The target is a TonB C-terminal domain-containing protein from Bacteroidota.

Target sequence: MKHIFYILFLLPILFSCQSEKAVNVYPNQVGDIELDEKLDDSNFKKCFVDPFSFQYYNFDGFQYKGEKLEIEKKLERSNLISDKNSTGYITIRFVVNCEGKTGMFRVQQMDENYKEKVFDKKFINQLLDFTKSLNGWIPQEYLGIKINYYQYLTFKIKDGKVSEILP

Starting binder sequence: MKMFVDVKNDEDDDKLTVEVTVDDGDYVTITTEDGDVFIFDGENGEPVSGDDDSIPPKYRKSFIKLAKFIYEAKKERRQ

The two are predicted to dock like this:
Amino acid sequence: MKHIFYILFLLPILFSCQSEKAVNVYPNQVGDIELDEKLDDSNFKKCFVDPFSFQYYNFDGFQYKGEKLEIEKKLERSNLISDKNSTGYITIRFVVNCEGKTGMFRVQQMDENYKEKVFDKKFINQLLDFTKSLNGWIPQEYLGIKINYYQYLTFKIKDGKVSEILP
Amino acid sequence: MKMFVDVKNDEDDDKLTVEVTVDDGDYVTITTEDGDVFIFDGENGEPVSGDDDSIPPKYRKSFIKLAKFIYEAKKERRQ
């Protein structure tokens, strides 16, 4: 009797060790975005090219005038709603240059479980256009060196609407 | 504040993204995406003894140039 009880008690422990890998809501890649002549604005230029291209991801605070709140207000005024009842995440990663201009935009689309998904194309283009319209990015310097930096916005989508902007 | 730098080389079109860290002293630390760490004497830009054999050969010159550049920028800020 005691040995049977131990066997039954151990079985639940064996089943409890399953955990999914943490899935990152922000872009998984760190590093250079390669120019794509078909996608990218030919008028956008990175600053300070010889022989290095400086970039930064880990800022204290949000590097936008008025911070996240101002971006959220602008998004509300744009009233972006998908024709589809979609849920998931849309991340737009881009470069901010030393003049605060933006370019080299890349879009990643994910479902609720952070697996690749395809959202309505019109909705994606609206979010991309919204992101391109943001003009409050603050130019950055390090040790007096003017830098370009990578920025992203993740739009949490619930029932065809943006419910939250991350980070 | 972490600073990332894309480092080119003279042999091909490849780039390597590295993290650069500067301490209060005269050292510049370069860390690759794979977690390899290279330390340079910022005053003279030379690799610290024991680190130079493992620097990817095609990027070695560029790492030295980067370390010297960061040191000189830091020195100008102190003046």
């Amino acid at each position: 009797m005691k040995h049977i009880f131990y066997i039954l008690f151990l079985l639940p422990i064996l089943f409890s060790c399953q955990s999914e890998k943490a899935v990152n809501v922000y872009p998984n890649q760190v590093g250079d975005i390669e120019l794509d002549e078909k996608l990218d604005d030919s008028n956008f230029k990175k600053c300070f090219v010889d022989p290095f291209s400086f970039q930064y991801y880990n800022f204290d605070g949000f590097q936008y005038k008025g911070e996240k709140l101002e971006i959220e207000k602008k998004l509300e005024r744009s009233n972006l709603i998908s024709d589809k009842n979609s849920t998931g995440y849309i991340t737009i990663r881009f470069v901010v240059n030393c003049e605060g201009k933006t370019g080299m935009f890349r879009v990643q689309q994910m479902d609720e479980n952070y697996k690749e998904k395809v959202f309505d194309k019109k909705f994606i283009n609206q979010l991309l256009d919204f992101t391109k319209s943001l003009n409050g990015w603050i130019p950055q310097e390090y040790l007096g060196i003017k830098i370009n930096y990578y920025q992203y916005l993740t739009f949490k989508i619930k029932d065809g609407k943006v419910s939250e902007i991350l980070p | 504040m972490k600073m990332f730098v894309d480092v080119k080389n003279d042999e091909d079109d490849d780039k390597l993204t590295v993290e650069v860290t500067v301490d209060d002293g005269d050292y510049v630390t370069i860390t690759t995406e794979d977690g390899d760490v290279f330390i340079f004497d910022g005053e003279n830009g030379e690799p610290v003894s024991g680190d130079d054999d493992s620097i990817p050969p095609k990027y070695r010159k560029s790492f030295i140039k980067l370390a010297k550049f960061i040191y000189e920028a830091k020195k100008e800020r102190r003046q």

All structures and outcomes here are computed rather than measured, and each change in binding reflects how a prediction rates that variant's interface.

## Variant 1: positions 1, 4 and 65

The binder takes M to Q at position 1, F to R at position 4 and K to Y at position 65, a combination predicted to be deleterious. In the starting design, M1 rests against target Y56 and Y142, F4 on the first strand touches target V30, Q55 and Y57, and helical K65 only grazes target F52. The variant cannot be placed reliably on the target, so its contacts are unknown and no single mutation can be blamed.

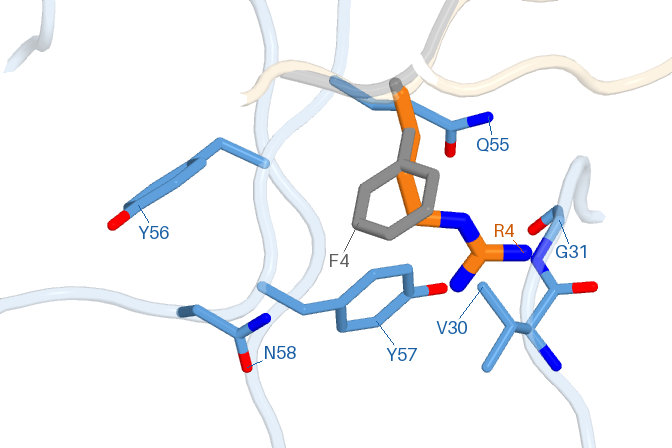
F to R at position 4, overlaid on the earlier pose near target V30, Q55 and Y57, with the old side chain gray, the new one orange and target residues blue. Only one of the repeated predictions is pictured each time, with dashes for its possible hydrogen bonds; only those that persist from model to model count as bonds in the text.

## Variant 2: position 1

M to W at position 1 is predicted to be neutral. At the binder's N-terminus, tryptophan meets target Y56 and Y142 just as methionine does, so the larger ring apparently adds little. The starting design remains the current lead.

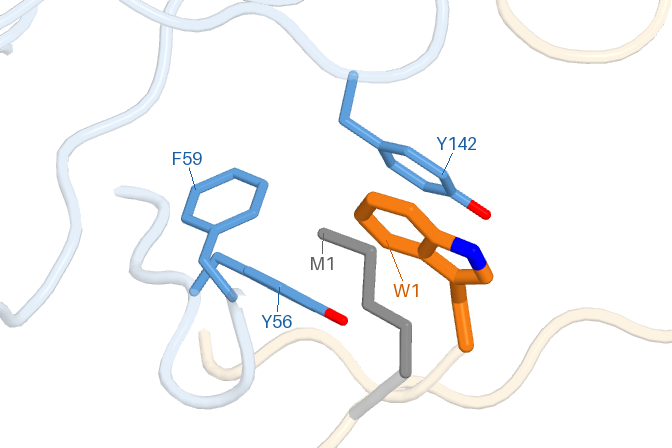
M to W at position 1 beside target Y56, F59 and Y142, with the old binder overlaid on the new pose.

## Variant 3: positions 3, 6 and 66

Together, M to T at position 3, D to W at position 6 and L to Y at position 66 are predicted to be deleterious. In the current lead, M3 and L66 both touch target F54, while D6 pairs its backbone with target S53 and hydrogen bonds to target Q55. Disturbing either the nonpolar contact or the strand pairing could be costly, but no dependable pose emerges to distinguish them.

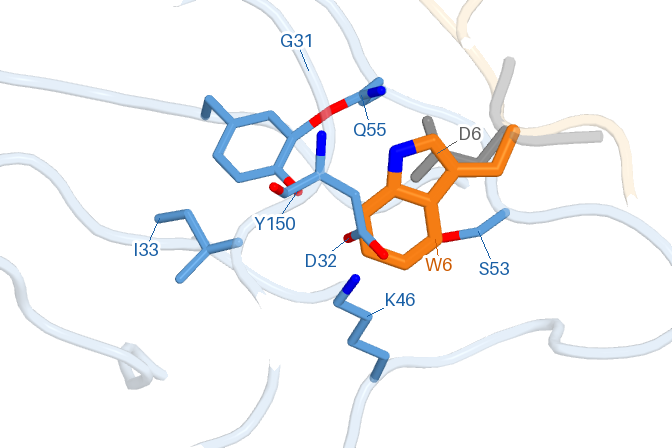
D to W at position 6, overlaid on the earlier pose near target D32, S53 and Q55.

## Variant 4: positions 17, 69 and 70

This variant combines T to P at position 17, F to H at position 69 and I to F at position 70, and the predicted effect is deleterious. On the binder's helix, F69 lies against target F52, F54 and I145, with I70 also on target F54. Histidine may be too polar for that patch, and proline may disrupt the binder's second strand, though the new complex is too uncertain to tell.

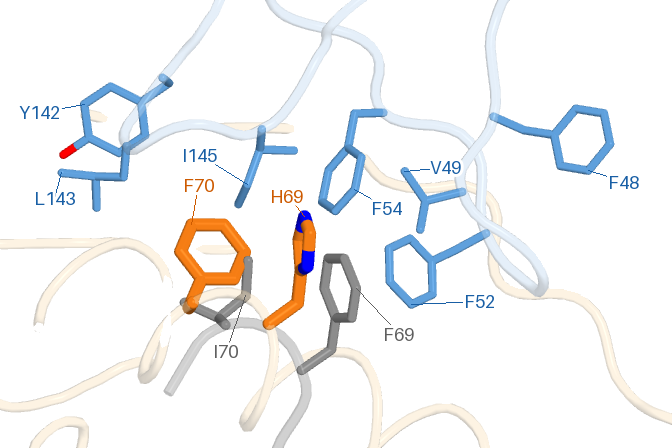
F to H at position 69 and I to F at position 70, with target F52, F54 and I145.

## Variant 5: positions 6, 66 and 69

D to N at position 6, L to Y at position 66 and F to I at position 69 are jointly predicted to be deleterious. Asparagine removes a negative charge near target D32, which ought to ease repulsion. Reshaping the helix face over target F52 and F54 may outweigh that relief, but there is no trustworthy pose to check.

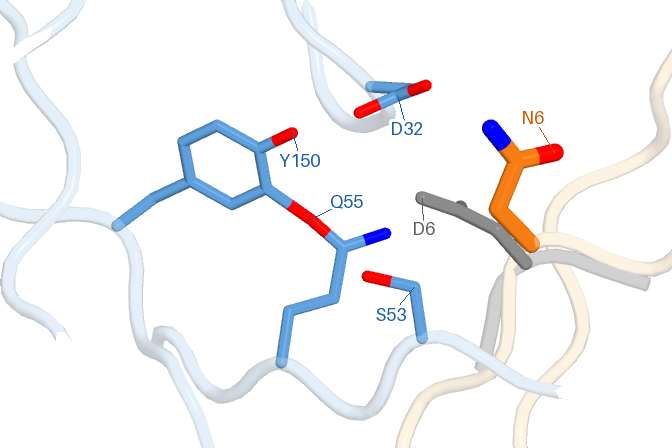
D to N at position 6, overlaid on the earlier pose near target D32, S53 and Q55.

## Variant 6: positions 2, 3 and 69

With K to W at position 2, M to H at position 3 and F to E at position 69, the change is predicted to be deleterious. Binder K2 only brushes target Y56 and Y57, whereas M3 sits against target F54 and Y142. The variant's placement is unresolved, but putting a carboxylate where F69 meets a hydrophobic surface is a plausible liability.

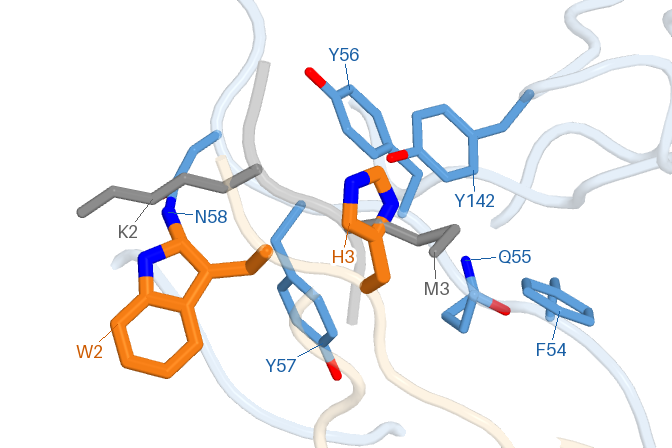
M to H at position 3 and K to W at position 2, with target F54, Y56, Y57 and Y142.

## Variant 7: position 15

On its own, K to A at position 15 is predicted to be deleterious. This loop lysine forms a salt bridge with target D32, which alanine cannot make, and the variant finds no convincing pose. A positive charge may help here, particularly with the binder's D6 close to the same target aspartate.

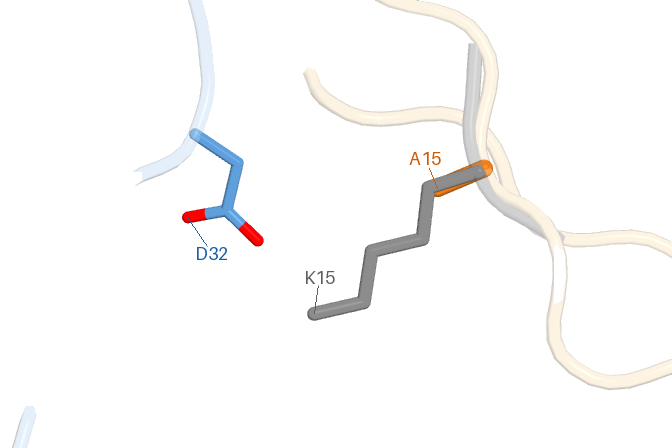
K to A at position 15, overlaid on the earlier pose beside target D32.

## Variant 8: position 66

L to R at position 66 is predicted to be deleterious. The leucine reaches from the helix to target F52 and F54. Although the arginine variant cannot be positioned with confidence, the likely problem is burying a charge on a surface suited to a compact hydrocarbon. The starting design is still the current lead.

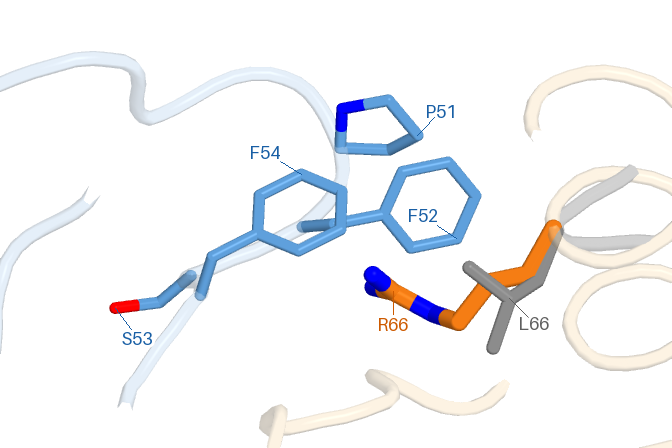
L to R at position 66, overlaid on the earlier pose near target F52 and F54.

## Variant 9: position 4

F to N at position 4 is predicted to be strongly beneficial. Asparagine keeps the backbone hydrogen bond to target Q55 and the contact with target Y57, while giving up the ring's packing against target V30 and Q55. Elsewhere, binder K8 gains a salt bridge to target D50, and binder T17 settles against target D32 as K15 loses its bridge to that residue.

The smaller side chain may let the binder seat differently, since the local contacts alone do not explain the gain. This variant becomes the current lead.

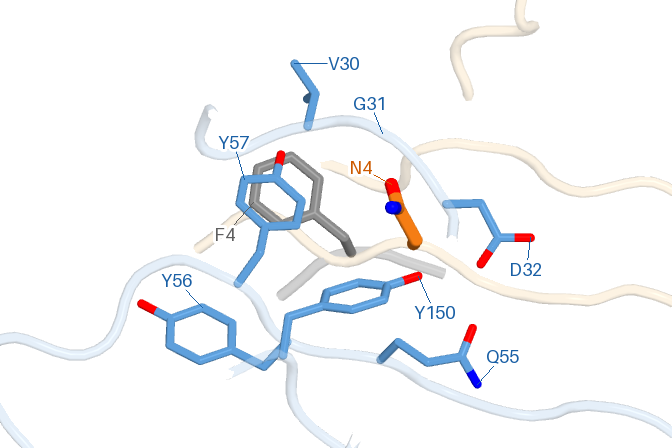
F to N at position 4, with target V30, Q55 and Y57.

## Variant 10: positions 1, 8 and 70

Combining M to I at position 1, K to E at position 8 and I to Y at position 70 is predicted to be strongly deleterious. In the current lead, loop residue K8 touches target F48, bridges to target D50 and makes a backbone hydrogen bond with target P51. Glutamate could turn that attraction into repulsion, and tyrosine could crowd target F54. Without a reliable pose, both remain conjecture.

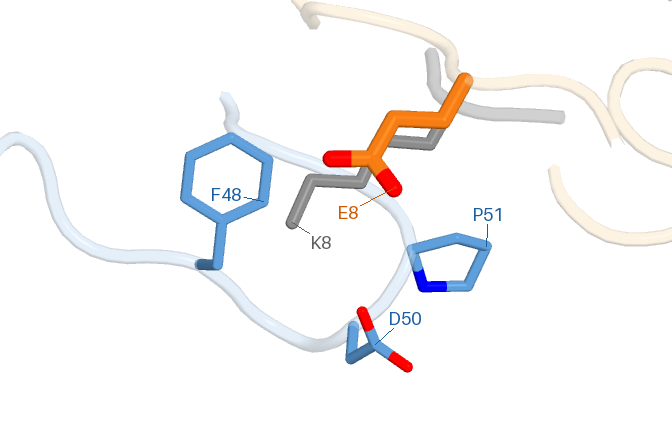
K to E at position 8, overlaid on the earlier pose near target F48, D50 and P51.

## Variant 11: positions 3, 8, 22 and 62

The mutations are M to I at position 3, K to Q at position 8, V to E at position 22 and S to N at position 62, and together they are predicted to be beneficial. I3 keeps target Y142 but leaves target F54 and Y56. Q8 gives up the salt bridge while preserving the contact with target F48 and the backbone bond to target P51.

In a binder loop, E22 replaces valine's packing against target Y142 with a hydrogen bond and also reaches target L143. On the helix, N62 rests on target P51, where serine only skimmed target F52. Binder D6 also regains a hydrogen bond to target Q55, while binder E19 loses one to target Y57. The credit cannot be divided here, and all four mutations pass into the current lead.

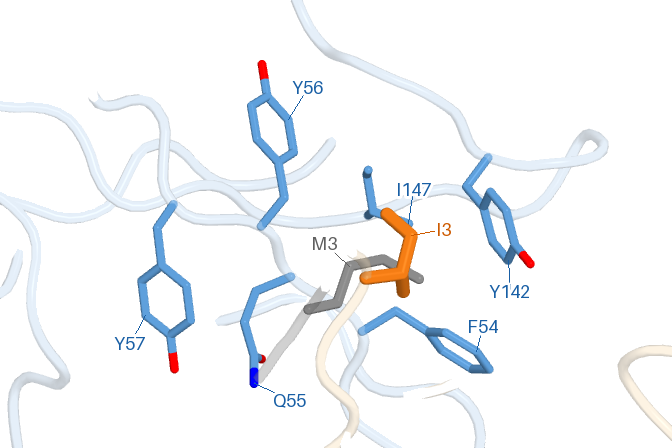
M to I at position 3, with target F54, Y56 and Y142.

## Variant 12: position 8

For Q to F at position 8, the predicted effect is strongly deleterious. Both glutamine and lysine can lie along target F48 while their backbone bonds to target P51. A rigid, bulky ring may not fit that arrangement, even beside an aromatic neighbor, though the variant's own contacts are undetermined.

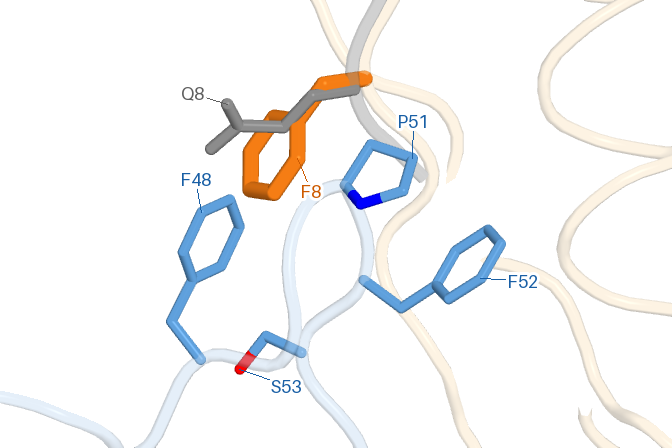
Q to F at position 8, overlaid on the earlier pose near target F48 and P51.

## Variant 13: positions 1, 5 and 62

M to Y at position 1, V to T at position 5 and N to T at position 62 are predicted to be strongly deleterious as a set. Binder V5 points from the first strand toward target F52 and F54, so threonine would bring a hydroxyl into nonpolar surroundings. The contacts of M1 with target Y56 and N62 with target P51 may also suffer, but no clear binding mode emerges.

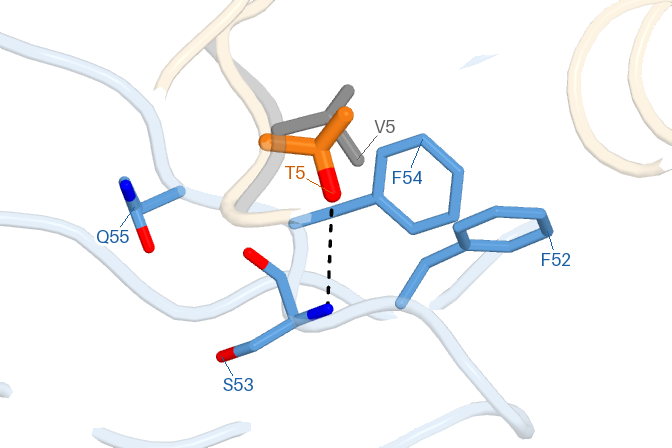
V to T at position 5, with target F52 and F54.

## Variant 14: positions 4, 59, 62 and 69

Here N to F at position 4 accompanies Y to K at position 59, N to E at position 62 and F to Y at position 69, and the result is predicted to be strongly deleterious. F4 retains the backbone pairing with target Q55 and the contact with target Y57, and neither residue at position 59 engages the target consistently.

E62 only grazes target P51, Y69 loses target F52, and binder Q8 comes away from target F48. Loosening around this stretch of the target may explain the loss, although no mutation is isolated.

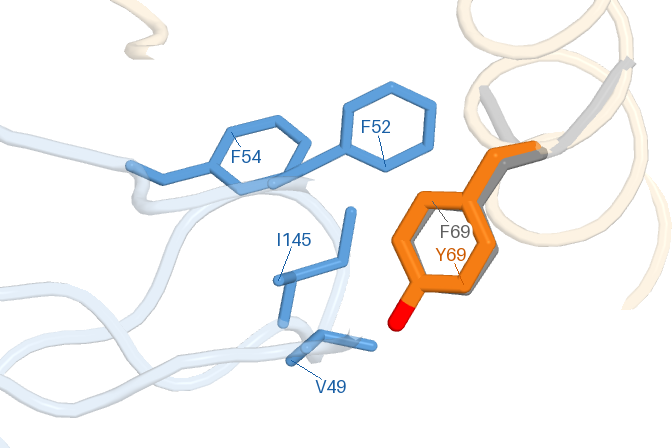
F to Y at position 69, with target V49, F52, F54 and I145.

## Variant 15: positions 4, 6 and 15

N to L at position 4, D to E at position 6 and K to R at position 15 are together predicted to be strongly deleterious. The backbone pairing survives, but L4 touches target V30 instead of Y57. E6 keeps aspartate's salt bridge to target K46, yet loses the hydrogen bond to target Q55 and brings its charge near target D32. R15 drops the bridge that K15 makes to target E34 in the current lead. Conserving charge does not appear to be enough when reach and shape change.

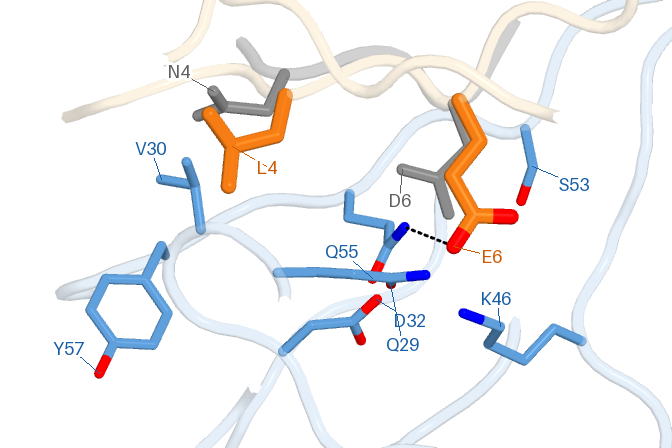
D to E at position 6 and N to L at position 4, with target V30, D32, K46, Q55 and Y57.

## Variant 16: positions 4, 6 and 22

Bringing together N to F at position 4, D to T at position 6 and E to A at position 22 is predicted to be beneficial. F4 keeps the backbone bond to target Q55 and the contact with target Y57, while A22 is left only brushing target Y142. T6 loses the bridge to target K46 but holds the hydrogen bonds to target S53 and Q55.

Threonine favors strands and carries no charge to repel target D32, which could explain the gain, though it is not tested alone. Phenylalanine's return suggests that the preference at position 4 depends on its neighbors, or that the other mutations cover its cost. This variant becomes the current lead.

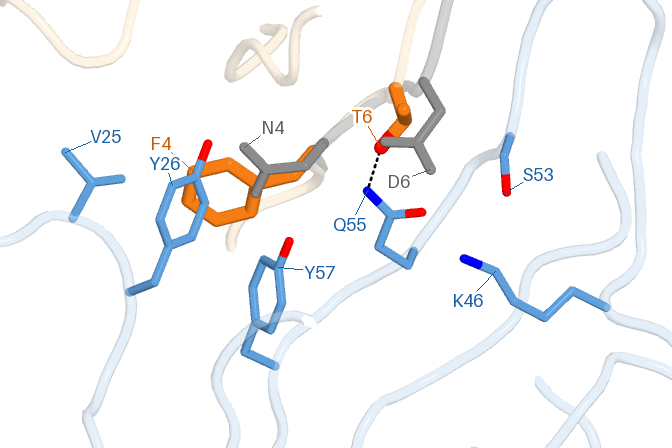
D to T at position 6 and N to F at position 4, with target K46, S53, Q55 and Y57.

## Variant 17: position 62

N to S at position 62 is predicted to be strongly deleterious. Serine loses the contact with target P51, and the binder shifts. Its N-terminal residues gain contacts with target Y57, N58 and Q140, but T6 loses its backbone bond to target S53, V7 leaves target F52 and Q8 leaves target F48. In this background, asparagine seems to help hold the whole binder in position.

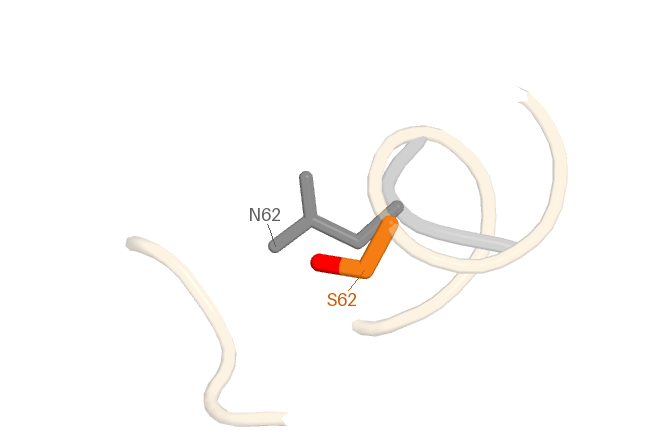
N to S at position 62, with the old binder overlaid on the new pose and no target residue close enough to draw.

## Variant 18: positions 1, 6 and 69

M to V at position 1, T to Y at position 6 and F to Q at position 69 make a combination predicted to be strongly deleterious. V1 still touches target Y56. Y6 lies against target D32, S53 and Q55 but lacks threonine's hydrogen bond to Q55. Q69 keeps target F52 while losing target V49, F54 and I145. That lost hydrophobic cover is a plausible cause, and new contacts from binder I3 and K65 apparently do not compensate.

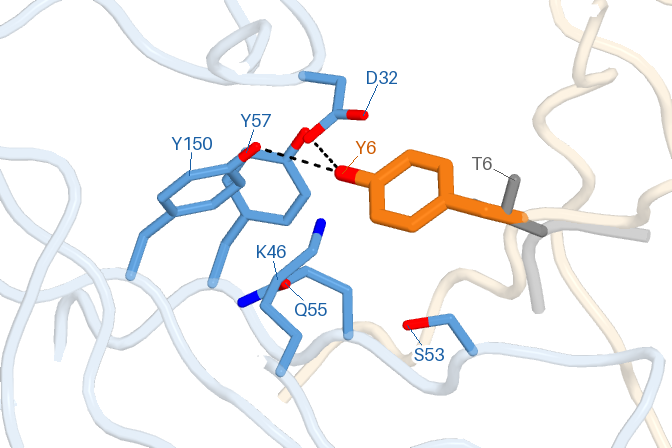
T to Y at position 6, with target D32, S53 and Q55.

## What the target wants from a binder

The best design overall is variant 16, whose predicted binding is far better than that of the starting design. It carries M to I at position 3, D to T at position 6, K to Q at position 8, V to A at position 22 and S to N at position 62.

Final binder sequence: MKIFVTVQNDEDDDKLTVEVTADDGDYVTITTEDGDVFIFDGENGEPVSGDDDSIPPKYRKNFIKLAKFIYEAKKERRQ

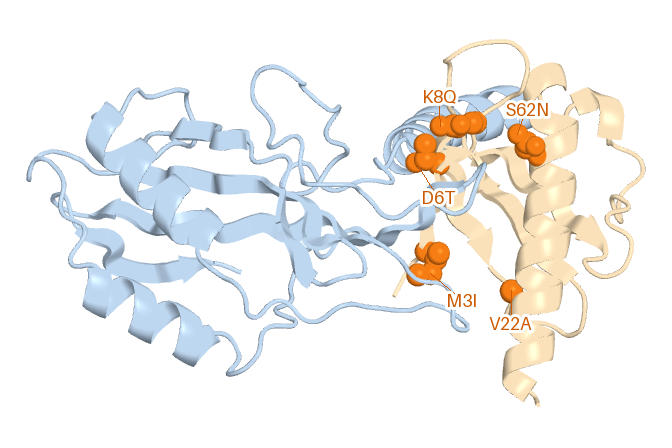
The whole final complex, with the target pale blue, the binder pale orange and side chains that differ from the start as orange spheres.

The predictions favor a binder strand and adjoining loop whose backbone pairs with target Q55, S53 and P51 through positions 4, 6 and 8. Position 4 can be asparagine or phenylalanine against target Y57, depending on context. At position 6, the best design has a small, uncharged side chain and a hydrogen bond to target Q55. Position 8 suits a flexible glutamine or lysine beside target F48.

They also favor hydrophobic cover for target F52 and F54, supplied by binder V5, V7, L66, F69 and I70, with F69 extending to target V49 and I145. Around that core, asparagine is preferred at position 62 against target P51, and lysine at position 15 near the target's acidic D32 and E34. Position 1 accepts methionine or tryptophan.

The clearest choices to avoid, each predicted to be deleterious alone, are phenylalanine at position 8, alanine at 15, serine in place of asparagine at 62 and arginine at 66. Replacing F69 or putting a large side chain at position 6 is also consistently disfavored, though only in variants that carry other mutations.